User: The target is a UPF0033 domain-containing protein from Geoalkalibacter.

Target sequence: MAKKIVDARGLSCPQPVVLVLQALSESQEPFDVIMDAGASCDNIRRTLESKKITFDIREENGDTVYSVKR

Starting minibinder: SPYYEEGRSEREYRERFRRVVRYALRKFEEFEREAERIGASRKLRRVIRRERRFFEQYLRLDFPREDYELLERMIYEQLREFERLIELEERRR

In silico complex, binder last:
């Protein structure tokens, strides 16, 4: 089943978090967040942890992907 | 007092957030001027200008009340990061 994709590649903090918060407000469905490879975006992790949202992290084609499960 | 519980009203949180964003905009204008003064790299100067444009957009956004404090902390962390980046760049000159 296809998931919503939030593409945050090329964006600087805190813009990826803003996009994630908007996605969370729009739906209760799972979604993926794509970040640039090697980007240290502790802010996504901190945001999801503070909201007690379940997620996984994987690497895909040189990108870092947050798989948000809710 | 149920009407004045520990939380702030959504309007109060939004207005405080917007004050923080306006402060960040002023700081990024200072960063842009300082980066020009010290001859910082083109990459750093472009990133500073891009961040400023994003902060301009934030003035029109609303969030759930509980998200404002986290966003504000991230903004202050970003300000400190850019202060550090400019300081490091200046020392290389």

Advisor: Every structure and effect on binding described here is a computational prediction rather than a measurement.

User: The first round is Q78S. In binder helix 3, Q78 rests against target C13 and hydrogen-bonds to its backbone. What does the mutation do to binding?

Advisor: It enhances predicted binding and becomes the current lead. Serine keeps the backbone bond without the packing, while binder Y58 loses its bond to the backbone of target Q15. A small polar side chain seems to suit this target loop.

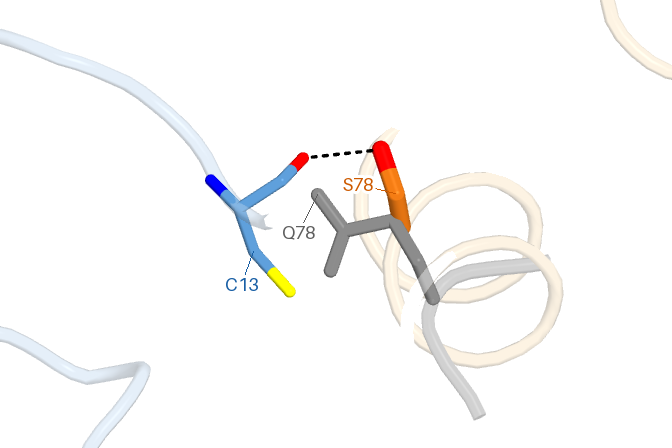
Q78S beside target C13, with the old side chain gray, the new one orange and target residues blue. Each close-up shows one of several predicted models, with close polar atoms joined by dashes; a bond that most other predictions lack is treated as absent in the text.

User: F54, in binder helix 2, lies against target L11 and Q15. Would F54L mature affinity?

Advisor: No, predicted affinity erodes sharply, so F54 stays. The variant cannot be placed reliably on the target. Perhaps branched leucine is a poor substitute for a flat ring.

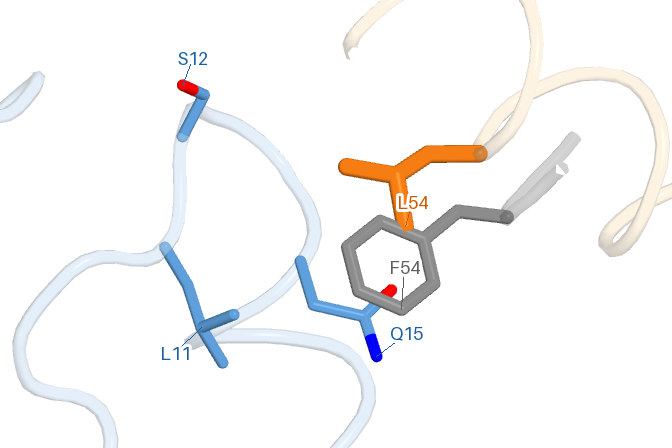
F54L with target L11, S12 and Q15.

User: Binder Y58, in helix 2, contacts target P14 and V18 and hydrogen-bonds to Q15. L70, in helix 3, meets target T47. How would a version with Y58F+L70Y compare?

Advisor: Its predicted affinity is lower, and it is dropped. F58 keeps the packing but loses the hydrogen bond, while Y70 bonds to target T47. Binder E51 gains a bond to target Q15, and binder F54 trades target L11 for V18. The missing hydroxyl at 58 may matter, but either mutation could be responsible.

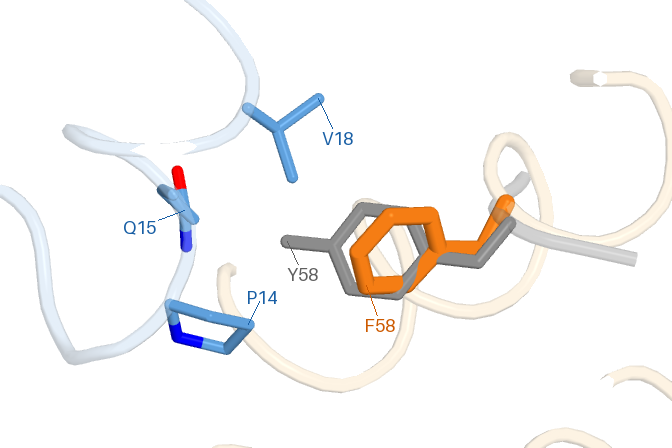
Y58F with target P14, Q15 and V18.

User: Back to binder F54, against target L11 and Q15. What does F54H do?

Advisor: It enhances modelled binding and joins Q78S in the current lead. Histidine packs against target Q15 alone. It keeps the flat ring that leucine lacks, and its polarity may suit the glutamine amide better than phenylalanine does.

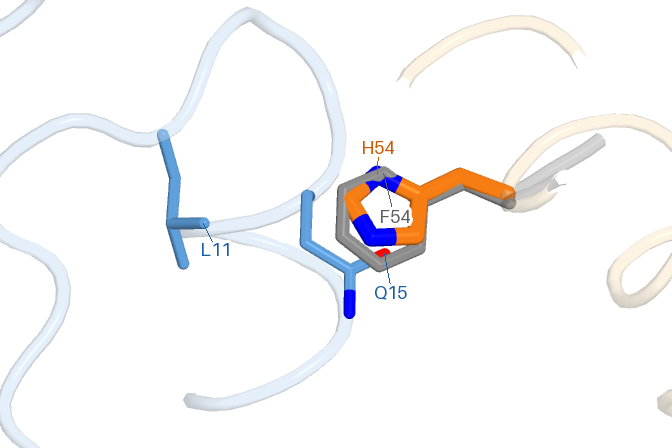
F54H with target L11 and Q15.

User: Would Y58M mature affinity, replacing the tyrosine that covers target P14 and V18 and bonds to Q15?

Advisor: No, computed affinity erodes, so Y58 remains. Methionine still reaches target P14 and V18, but the bond to Q15 disappears. Hydrophobic contact alone appears not to replace what tyrosine offers.

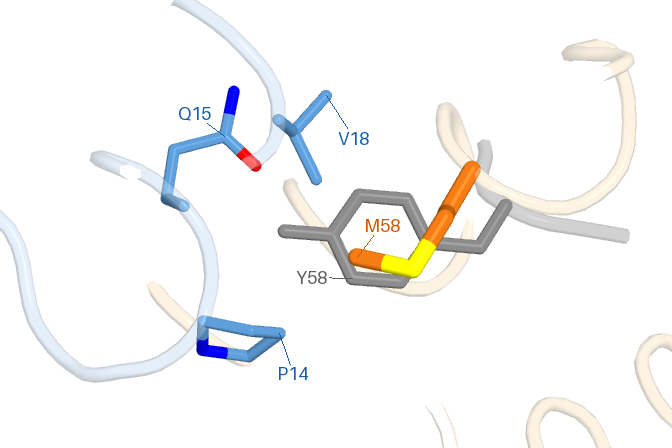
Y58M with target P14, Q15 and V18.

User: M74, in binder helix 3, sits against target P14, V17 and N43. How would M74Q compare?

Advisor: Predicted affinity is comparable, and the current lead keeps M74. Glutamine, similar in length, touches the same residues, which may explain the tolerance. Elsewhere, binder E77 gains a hydrogen bond to target N43, and binder E66 loses its salt bridge to target K51.

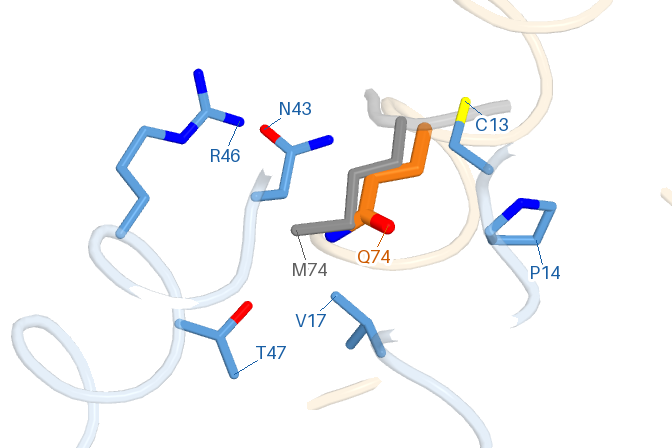
M74Q with target residues including P14, V17 and N43.

User: What does Y58L do, given the tyrosine's contacts with target P14, Q15 and V18?

Advisor: It impairs predicted binding and is set aside. Leucine retains only target V18. It cannot supply the side-chain hydrogen bond and is probably too short to span the patch.

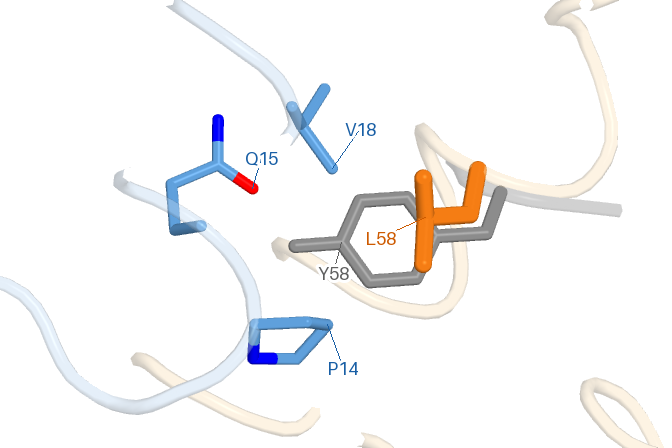
Y58L with target P14, Q15 and V18.

User: V47, in binder helix 2, just grazes target S12. Is V47I an affinity-maturing change?

Advisor: No, computed affinity stays flat, and V47 is retained. Isoleucine makes the same marginal contact, so its extra carbon seems to find little to pack against.

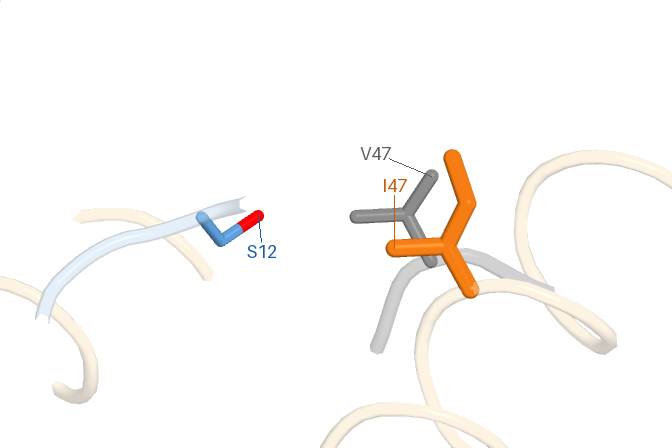
V47I with target S12.

User: Binder H54 leans on target Q15, and L71, in helix 3, on target L21. Imagine the current lead with H54V+L71W. How does it compare?

Advisor: Its predicted affinity is much lower, and neither mutation is kept. No dependable bound arrangement emerges. Valine removes the ring at 54, and bulky tryptophan may crowd the target helix, but their effects cannot be separated.

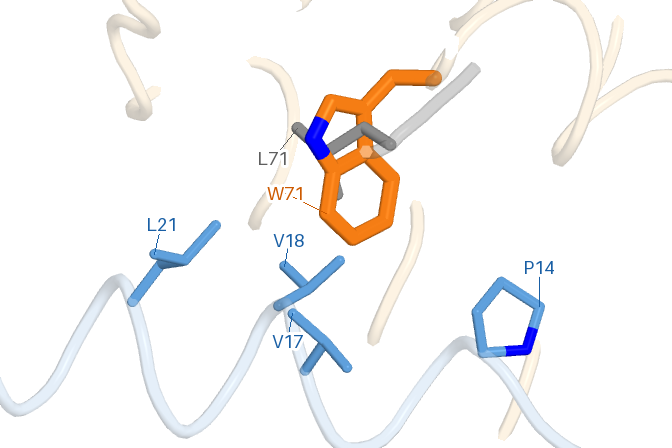
L71W with target P14, V17, V18 and L21.

User: F63, in a binder loop, contacts target V18 and L21. What does F63I do?

Advisor: It leaves predicted binding about unchanged, so F63 stays. Isoleucine only brushes target L21, but binder L61 now packs against target V18, and binder L71 against V17 and V18. Binder E66 loses target K51, and binder M74 loses target P14. The repacking may offset these losses.

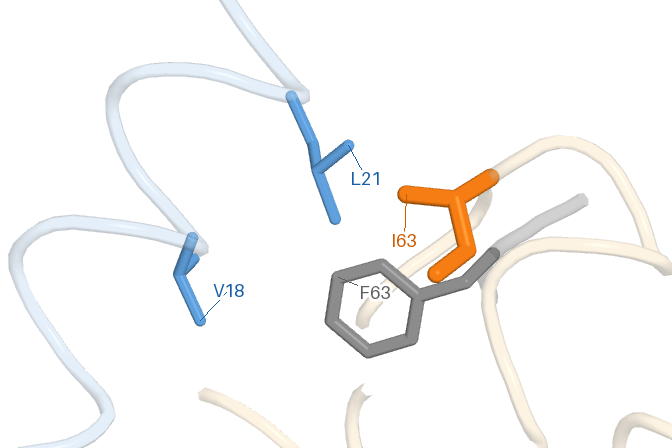
F63I with target V18 and L21.

User: In that loop, L61 skims target V18 and Q22, while F63 rests on target V18 and L21. Would L61V+F63Y mature affinity?

Advisor: No, modelled affinity falls steeply, and the pair is discarded. V61 has no lasting target contact, and Y63 only grazes target V18 and L21, although binder E77 gains a hydrogen bond to target N43. The loop probably loosens its hold on this hydrophobic patch, through either mutation or both.

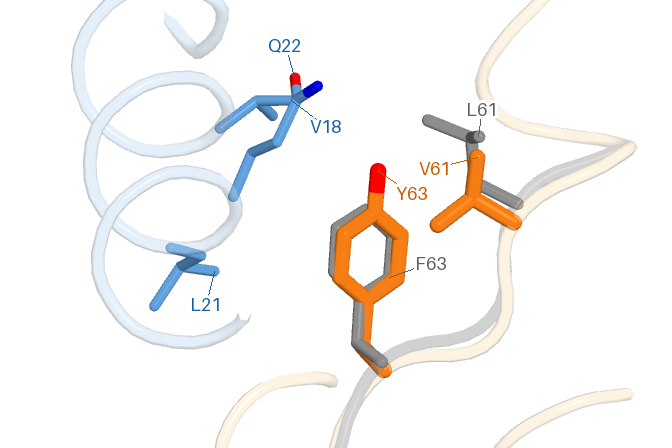
L61V+F63Y with target V18, L21 and Q22.

User: In binder helix 3, L71 touches target L21 and E77 forms a salt bridge with target R46. How would L71K+E77N compare?

Advisor: Expected affinity is far lower, so the current lead stands. The binder's placement is too uncertain to assign contacts. Lysine would bring charge to a hydrophobic surface, and asparagine cannot form the salt bridge. Either could hurt.

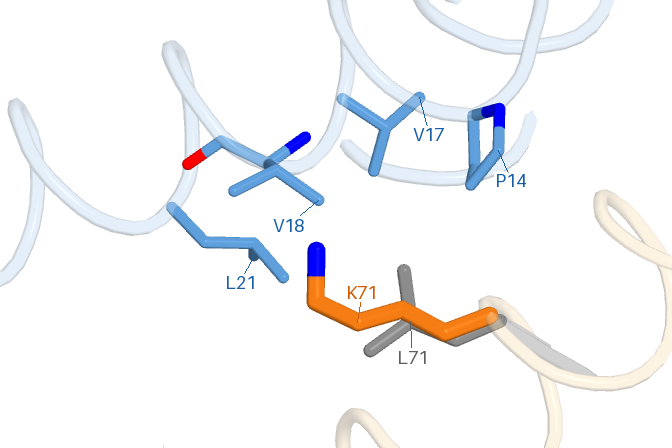
L71K, with the variant laid onto the earlier design's pose, beside target P14, V17, V18 and L21.

User: I75, also in binder helix 3, presses against target P14. What does I75Q do?

Advisor: It impairs computed binding, so I75 stays. Glutamine makes no persistent contact with the target. The nonpolar proline ring likely prefers a hydrophobic partner at this position.

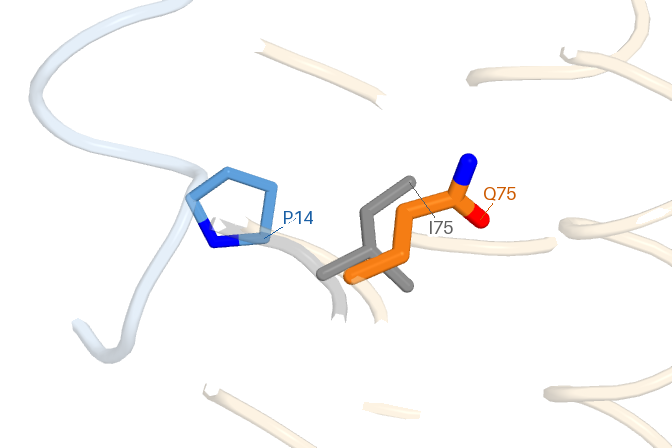
I75Q with target P14.

User: Would Y58I mature affinity, in place of the tyrosine that engages target P14, Q15 and V18?

Advisor: No, predicted affinity erodes, and Y58 is kept. Like leucine, isoleucine contacts only target V18. Every replacement tried loses this position's bond to target Q15, suggesting that tyrosine's value lies in combining a broad ring with a hydroxyl.

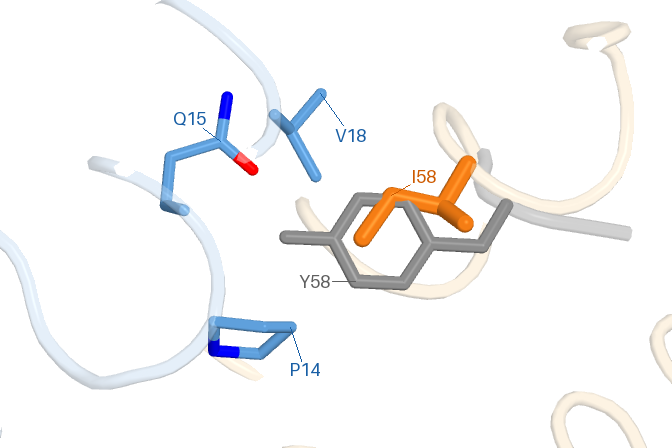
Y58I with target P14, Q15 and V18.

User: E51, in binder helix 2, sits against target S12, and loop residue L61 lightly touches target V18 and Q22. How would E51Q+L61M compare?

Advisor: Predicted affinity is higher, and both mutations enter the current lead. Q51 hydrogen-bonds to the backbone of target C13, and M61 settles onto target V18 and Q22. Binder F55 eases off target P14, and binder F63 off target L21. Glutamine can donate a hydrogen bond where glutamate cannot, and methionine reaches farther than leucine. Both may help, but neither is tested alone.

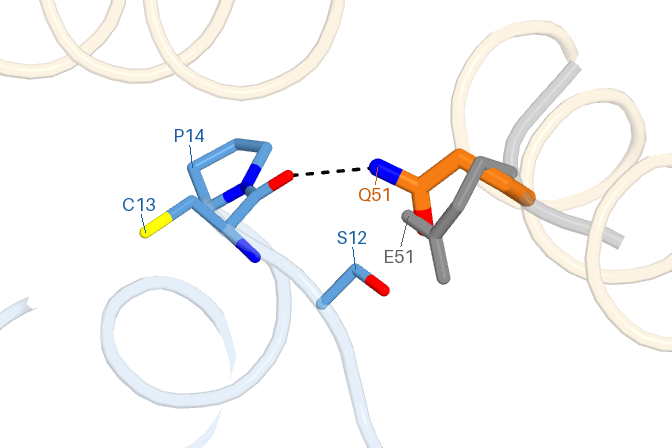
E51Q with target S12, C13 and P14.

User: Binder M74 still meets target P14, V17 and N43. What does M74L do?

Advisor: It leaves modelled binding essentially unchanged and is not adopted. Leucine keeps those contacts and adds target C13. Since glutamine is also tolerated, filling this space may matter more than polarity.

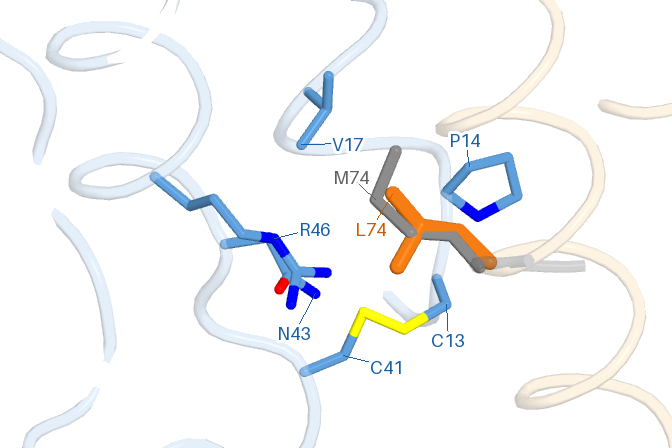
M74L with target residues including C13, P14, V17 and N43.

User: F55, in binder helix 2, now has only a glancing contact with target P14. Would F55L mature affinity?

Advisor: No, predicted affinity stays flat, and F55 remains. Leucine has no consistent target contact, while binder L71 picks up target P14. The ring at 55 apparently contributes little in the current lead.

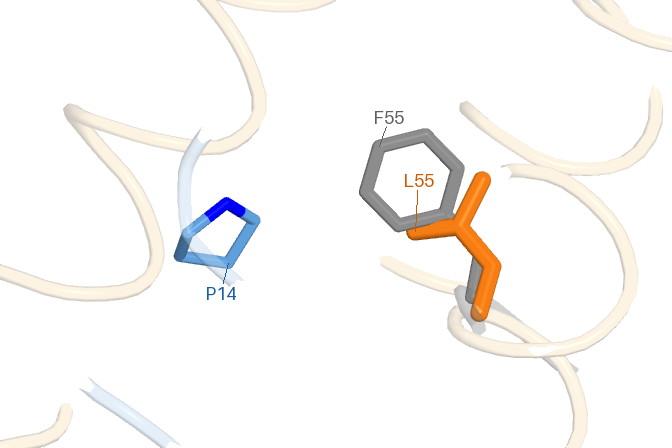
F55L with target P14.

User: P2, in a loop at the binder's N-terminus, makes no sustained target contact. How would P2N compare?

Advisor: Expected affinity is comparable, so P2 is kept. Asparagine also stays off the target, which probably explains the result. Binder F63 regains target L21, with no evident link to the mutation.

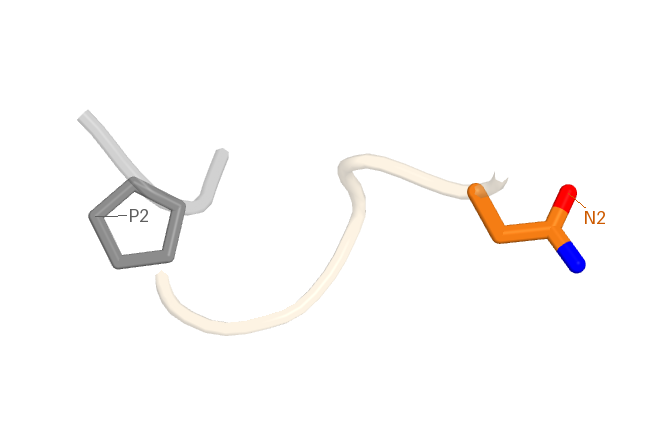
P2N, with the old binder laid onto the new pose and no target residue close enough to draw.

User: Which design is best overall?

Advisor: The one carrying E51Q+F54H+L61M+Q78S. It is predicted to bind far better than the start, with a confidently modelled interface.

Final sequence: SPYYEEGRSEREYRERFRRVVRYALRKFEEFEREAERIGASRKLRRVIRRQRRHFEQYLRMDFPREDYELLERMIYESLREFERLIELEERRR

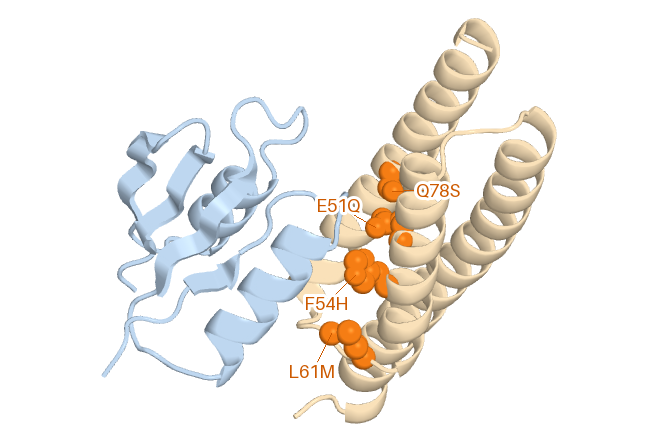
The final complex, with the target pale blue, the binder pale orange and side chains that differ from the start as orange spheres.

User: What does this target want from a binder?

Advisor: Along the target's G10 to C13 loop, the predictions favor polar side chains that bond to backbone: binder R50 to target G10, and binder Q51 and the small S78 to target C13. Beside target Q15 they favor a ring at binder 54, with histidine the best tried, and tyrosine at 58, which also covers target P14 and V18.

The target's hydrophobic P14, V17, V18 and L21 are met by binder M61, F63, L71, M74 and I75, though M61's predicted benefit is seen only together with Q51. Position 74 accepts other medium-sized side chains, and 63 accepts isoleucine. Acidic binder residues match the target's positive charges, E66 and D67 pairing with target K51 and E77 with target R46, although their individual worth is untested.

The predictions disfavor leucine at binder 54, nonpolar replacements for Y58 and glutamine at 75, along with the pairs H54V+L71W, L61V+F63Y and L71K+E77N.